# Reshaping a nanobody interface with a PIN domain protein

The target was a PIN domain-containing protein from Candidatus Woykebacteria, and the site was a mostly helical surface bordered by loops.

Target sequence: MKLVLDASIILKLVRTENEEDQQIALDILKAFQDNKIDILLPNFWVFEIGNALVTRNVENFVTLYDFLLTVEFPTYTFKSGELISIGELAKEYKVSFYDASYHYLARLTSSTLVTADEKYFEKVKDIGNIRLLKDLELPD

Starting nanobody: EVQLVESGGGLVQAGGSLRLSCAASGSIGGVLIDGWYRQAPGKQRVVVASILRGVITRYSNSVKGRFTISRDNAKNTVYLQMNSLKPEDTAVYYCWLDLESGGEYWGQGTQVTVSS

The two are predicted to dock like this:
Amino acid sequence: MKLVLDASIILKLVRTENEEDQQIALDILKAFQDNKIDILLPNFWVFEIGNALVTRNVENFVTLYDFLLTVEFPTYTFKSGELISIGELAKEYKVSFYDASYHYLARLTSSTLVTADEKYFEKVKDIGNIRLLKDLELPD
Amino acid sequence: EVQLVESGGGLVQAGGSLRLSCAASGSIGGVLIDGWYRQAPGKQRVVVASILRGVITRYSNSVKGRFTISRDNAKNTVYLQMNSLKPEDTAVYYCWLDLESGGEYWGQGTQVTVSS
Repeated sequence: MKLVLDASIILKLVRTENEEDQQIALDILKAFQDNKIDILLPNFWVFEIGNALVTRNVENFVTLYDFLLTVEFPTYTFKSGELISIGELAKEYKVSFYDASYHYLARLTSSTLVTADEKYFEKVKDIGNIRLLKDLELPD
Repeated sequence: EVQLVESGGGLVQAGGSLRLSCAASGSIGGVLIDGWYRQAPGKQRVVVASILRGVITRYSNSVKGRFTISRDNAKNTVYLQMNSLKPEDTAVYYCWLDLESGGEYWGQGTQVTVSS
């Protein structure tokens, strides 16, 4: 099983009002550390998480950011042609360039994008390669 | 107020094992990250292992494969199982935790000495 996690899933590890979502996110990361699943992220994930922790005024920023950086997720660096294609996808579905980047990576690598954003999912479900966090089933 | 009570340090021969424990007591909220740092003589305090919400682990490269961190949430206790100990593991080991609500707490430290 190959997953691409959007930033919202990683942020569930830190703080959430939804305990079920947090538990599923923890289960995903545990499965990754146990080598039961593969995770791939765009190389800019570090900037997106850093920005989100800052904008949410997370008190434990230094500790949390340091921890997440050292999990050592595999990352992907897009080529210029791929960046153009991401832009075209973003324009077609009227989503952000960042959201389209995660989704494009999932398509490119035959992976599944996991998101907790139901509004994004409804806009883009016809693209495929996407699952809501609450509907994800992990291997034993 | 949170109090951290460490135990399990001591003297051990190279190749041996020790298990450190750190129990948190007092009015404690949710623990976000806890774990262990160590400080060798003349060196800076550095991370050994930490665990996020009792589930996701991180290890320094020098201890990967030899040390295992775990957490018992019911007892509010974090453990460090140290196997295949080397003389370079000799240090004062500090338990540490960071609360979800904010606030960082440290134990008093426990000496681990590994003889060659």

The site brought together target Leu13 and Val14, a helical stretch from Gln22 to Gln33, and the segment from Glu59 to Glu72. Numbering is sequential along each chain and follows no antibody scheme. All structures and outcomes here were predicted, not measured. Each design was built on the current lead, initially the starting nanobody.

## R58W and D98Y

Arg58 in CDR2 formed a salt bridge with target Asp66, lay against Phe67 and hydrogen-bonded to Thr70. Asp98 in CDR3 hydrogen-bonded to target Asn60 and Thr63. The substitutions appeared to impair predicted binding. Trp58 only rested on Thr70, and Tyr98 lost the Thr63 bond, so the rings probably gave back less than the polar groups had supplied.

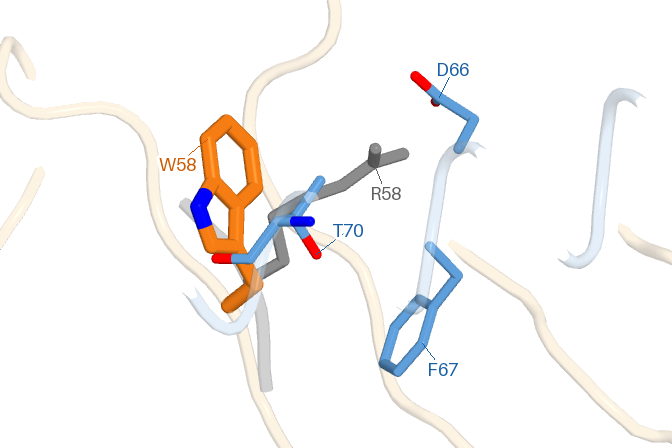
R58W beside target Asp66, Phe67 and Thr70, with the old side chain gray, the new one orange and target residues blue. Only one of the repeated predictions is pictured each time, with dashes for its possible hydrogen bonds; the text goes by what most predictions agree on, which may be fewer bonds.

## R53Y and L99V

Arg53 in CDR2 hydrogen-bonded to the backbone of target Leu13 and Val14, while the backbone of CDR3 Leu99 bonded to target Asn60. The predicted outcome was a large loss. Val99 kept its bond, but Tyr53 lost Val14 and a contact with target Gln22, perhaps because a ring adapts less readily than a flexible chain.

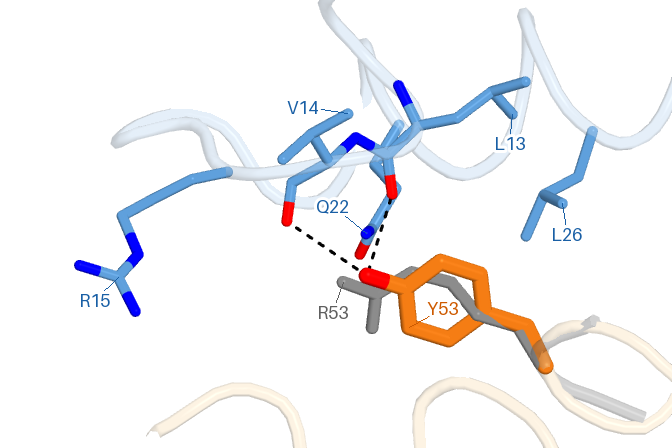
R53Y near target Leu13, Val14, Gln22 and Leu26.

## I51L and R58T

In CDR2, Ile51 only grazed target Phe67, whereas Arg58 engaged Asp66, Phe67 and Thr70. Computationally, this design bound better, and it became the current lead, carrying both substitutions forward. Thr58 sat against target Phe67, Thr70 and Val71, and framework Tyr37 gained a hydrogen bond to target Asp66. Compact threonine may have allowed closer seating, although Leu51, without a persistent contact, could have helped indirectly.

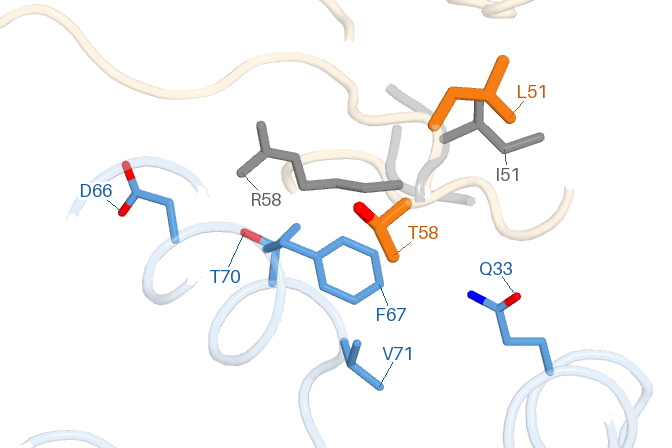
R58T and I51L with target Asp66, Phe67, Thr70 and Val71.

## T57L and T58G

The backbone of CDR2 Thr57 hydrogen-bonded to target Gln33, and Thr58 covered target Phe67, Thr70 and Val71. These substitutions left a much weaker predicted binder. Leu57 kept the bond and added hydrophobic contacts, but Gly58 merely brushed Thr70. Lost packing and a looser backbone probably outweighed those additions.

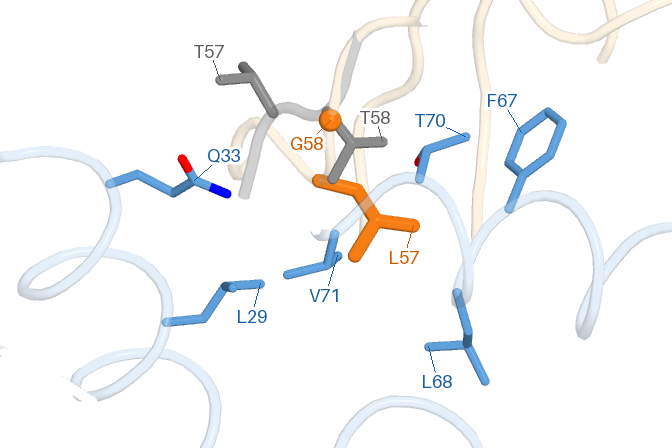
T57L and T58G near target Gln33, Phe67 and Thr70, with the old binder superimposed on the new pose.

## T58A and E100G

Alanine replaced Thr58 on the same target patch, and glycine replaced CDR3 Glu100, which scarcely reached target Thr16. Predicted binding moved downward. Ala58 retained threonine's partners and Gly100 remained peripheral, while binder Asp98 lost its bond to target Thr63. Contacts at the substituted positions did not explain the decline.

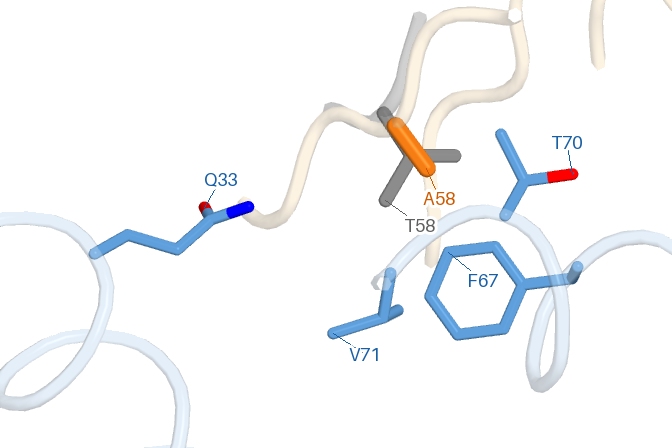
T58A facing target Phe67, Thr70 and Val71.

## L52G and Y59R

In CDR2, Leu52 nestled against target Leu13 and Phe67, while Tyr59 skimmed Thr70. The pair appeared to impair modelled binding severely. Gly52 hardly reached Phe67, Arg59 stayed marginal, and binder Arg53 lost its bond to the Leu13 backbone. Removing leucine likely left a hydrophobic gap.

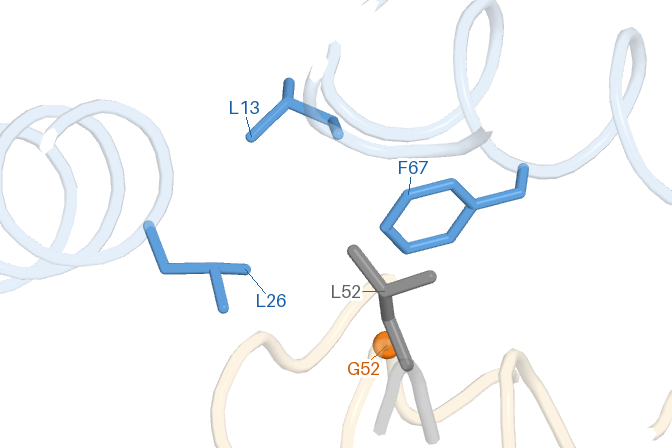
L52G beside target Leu13, Leu26 and Phe67.

## L52Q and E104Y

Glutamine replaced Leu52 opposite target Leu13 and Phe67, and tyrosine replaced CDR3 Glu104, which hydrogen-bonded to target Thr63. Against the current lead, the computed result was a heavy loss. The binder could not be placed reliably, leaving no contacts to interpret. A polar amide may suit that hydrophobic patch poorly.

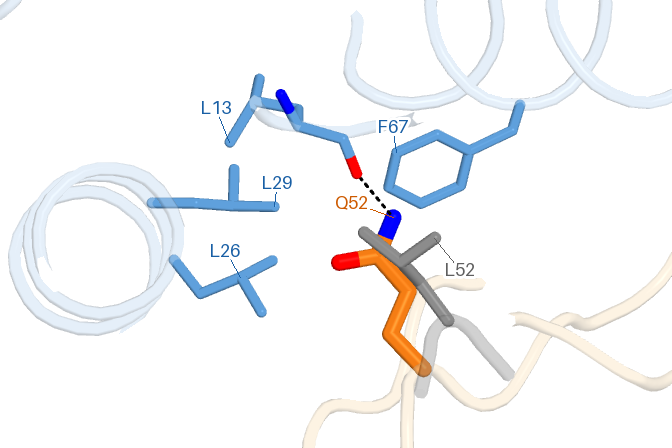
L52Q with target Leu13, Leu26, Leu29 and Phe67.

## L32I and L52I

Leu32 in CDR1 touched target Val14 and Leu64, and binder Leu52 touched target Leu13 and Phe67. The design was predicted to bind far less well than the current lead. Ile32 lost Leu64, Ile52 exchanged Leu13 for target Leu26, and binder Ile56 came off Phe67. With hydrophobicity preserved, branching nearer the backbone was the likely problem.

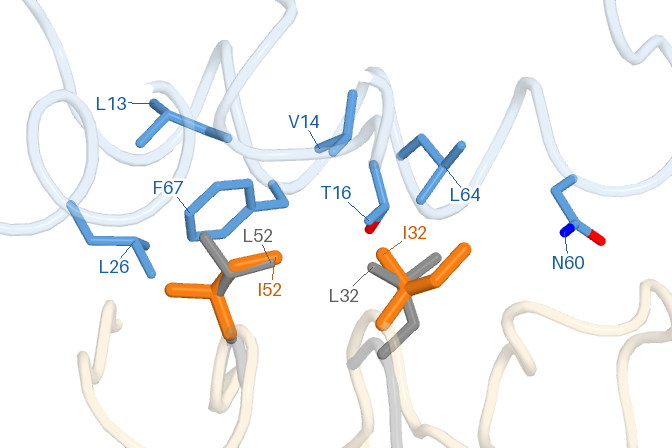
L52I and L32I among target Leu13, Val14, Leu26, Leu64 and Phe67.

## L32F and I33V

In CDR1, Leu32 met target Val14 and Leu64, and Ile33 leaned on Phe67. The substitutions made for a far weaker binder in the prediction. Phe32 kept both partners, but Val33 and binder Ile56 lost firm contact with Phe67. Enlarging one residue while shortening its neighbour may have disturbed the fit around that ring.

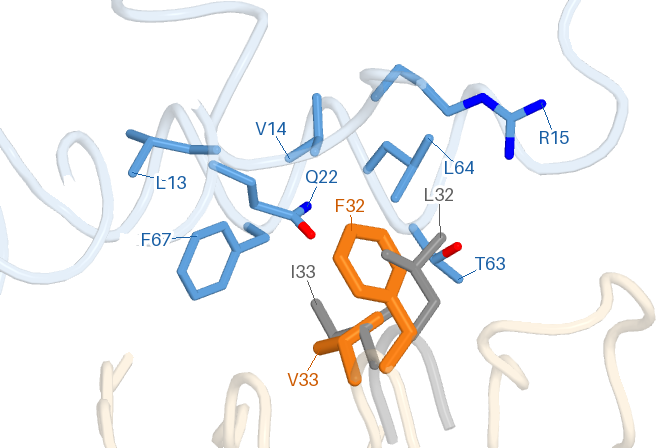
L32F and I33V near target Val14, Leu64 and Phe67.

## T57R and T58K

Binder Thr57 held target Gln33 through its backbone, and Thr58 lay on target Phe67, Thr70 and Val71. Expected binding fell sharply. The pose shifted: Arg57 met Phe67 instead of Gln33, Lys58 found no lasting partner, and CDR1 lost hydrophobic contacts. Two long cationic chains were probably hard to accommodate here.

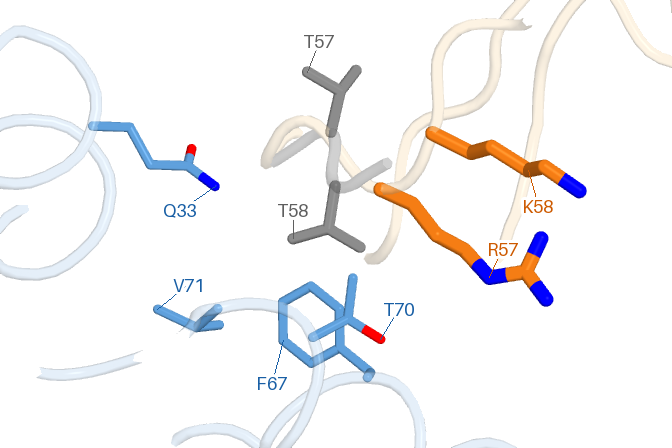
T58K and T57R with target Gln33, Phe67, Thr70 and Val71.

## T58N and Y59D

This design replaced binder Thr58, seated on that same patch, and Tyr59, at the edge of target Thr70. It appeared to weaken computed binding. Asn58 kept the packing and added a hydrogen bond to the target Phe67 backbone, while Asp59 remained marginal. The contacts offered no clear explanation.

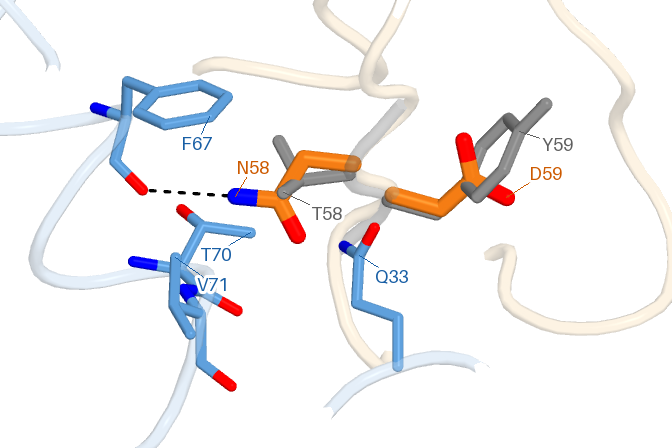
T58N and Y59D beside target Phe67, Thr70 and Val71.

## D98L and E104P

In CDR3, Asp98 and Glu104 both hydrogen-bonded to target Thr63, with Asp98 also bonding to Asn60. The modelled outcome was a loss. Leu98 touched target Asn60 and Leu64, and Pro104 touched target Glu59, Asn60 and Thr63. This packing apparently could not replace the side-chain hydrogen bonds.

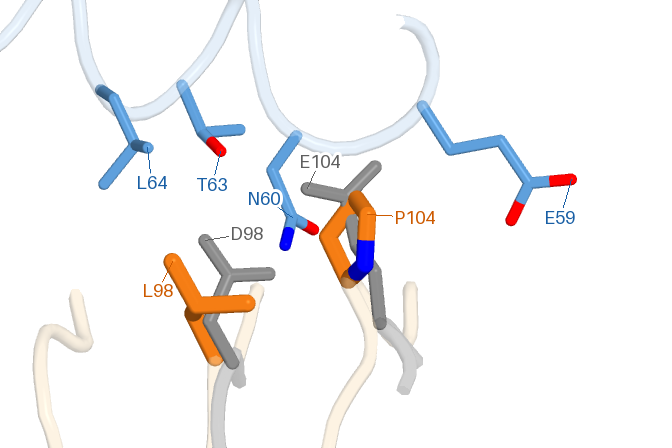
D98L and E104P with target Glu59, Asn60, Thr63 and Leu64.

## R53Y and I56N

In the current lead, Arg53 hydrogen-bonded to target Gln22 and the backbone of Leu13 and Arg15. Ile56 in CDR2 lay against target Leu29, Lys30 and Phe67. Computationally, the design bound less favorably. Tyr53 kept the Gln22 bond but lost the backbone bonds, and Asn56 traded Lys30 and Phe67 for a bond to target Gln33. Reduced hydrophobic coverage plausibly contributed.

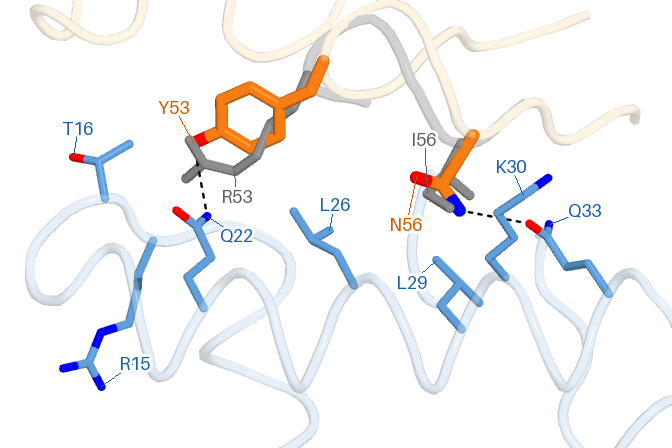
R53Y and I56N near target Gln22, Leu26, Leu29 and Gln33.

## L52F and W96L

Binder Leu52 contacted target Leu13 and Phe67, and CDR3 Trp96 rested on target Thr63. The substitutions left a roughly equal predicted binder and were not carried forward. Phe52 kept both partners and added target Leu26, while Leu96 still reached Thr63. Both seemed tolerated, though opposing effects could have cancelled.

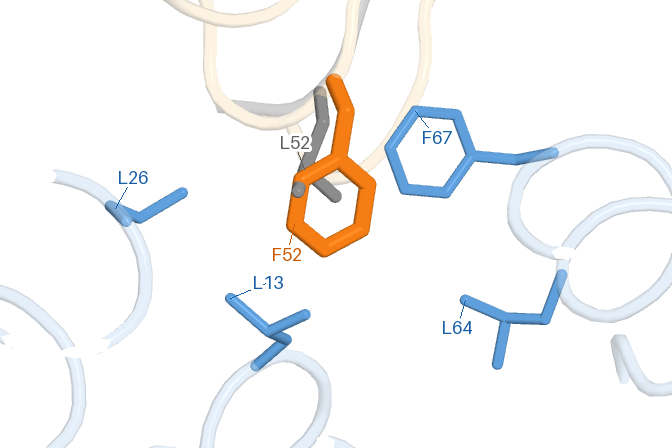
L52F facing target Leu13, Leu26 and Phe67.

## L52D and E104Q

Aspartate replaced binder Leu52 beside target Leu13 and Phe67, and glutamine replaced Glu104, a hydrogen-bond partner of target Thr63. Predicted binding dropped steeply. No dependable bound arrangement emerged. Burying a charge among hydrophobic residues was a plausible cause, though the substitutions were not tested separately.

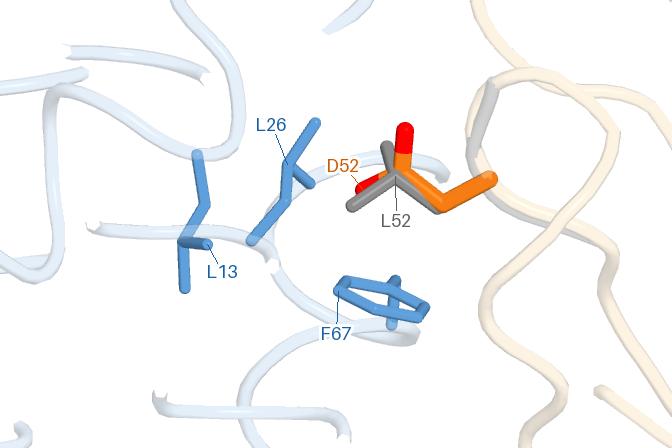
L52D near target Leu13, Leu26 and Phe67, with the variant superimposed on the earlier design's pose.

## R53K and E100D

Binder Arg53 bonded to target Leu13, Arg15 and Gln22, while Glu100 only approached target Thr16. The pair appeared to improve predicted binding and became the current lead. Lys53 lost those hydrogen bonds but stayed against target Gln22 and Leu26. Asp100 settled onto Thr16 with a backbone hydrogen bond, which may have outweighed the loss, though neither substitution was isolated.

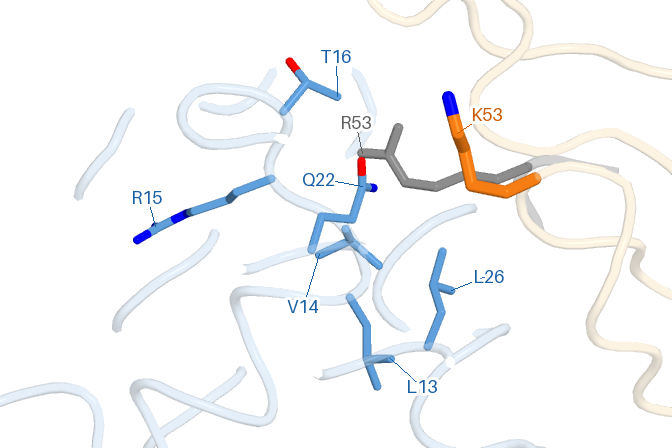
R53K among target Leu13, Arg15, Thr16, Gln22 and Leu26.

## I51L, R53K, R58T and E100D together

The best design carried these four substitutions. It was predicted to bind far better than the starting nanobody, with a confidently modelled interface.

Final sequence: EVQLVESGGGLVQAGGSLRLSCAASGSIGGVLIDGWYRQAPGKQRVVVASLLKGVITTYSNSVKGRFTISRDNAKNTVYLQMNSLKPEDTAVYYCWLDLDSGGEYWGQGTQVTVSS

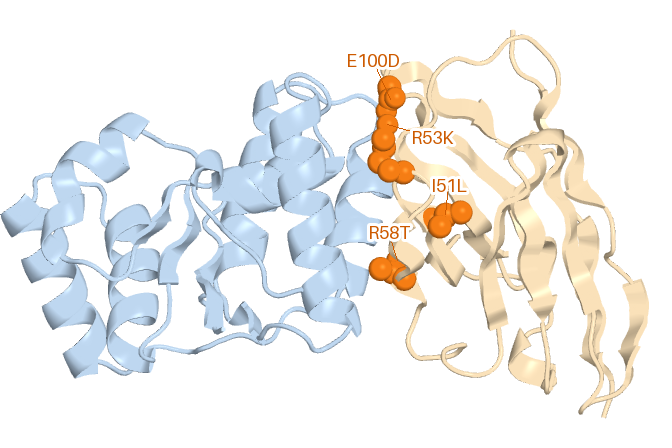
The whole final complex, with the target pale blue, the binder pale orange and side chains differing from the start as orange spheres.

Because substitutions came in pairs, preferences at single positions remain inferences. The predictions favored hydrophobic coverage of target Phe67 and its surroundings by binder Ile33, Leu52, Ile56 and Thr58, with Leu32 on target Val14. Position 52 suited leucine or possibly phenylalanine, 58 a compact threonine, and 53 a flexible lysine or arginine.

Around that core, they favored polar contacts: binder Asp98 and Glu104 with target Thr63, Asp100 with target Thr16, and the Thr57 backbone with target Gln33. The framework joined in, with Tyr37 bonding to target Asp66, and Asn61 and Lys64 engaging target Glu72.

The predictions argued against glycine, isoleucine or polar residues at binder position 52, tyrosine at 53, very small or bulky residues at 58, reshaping the CDR1 hydrophobic pair, and trading CDR3 hydrogen bonds for packing alone.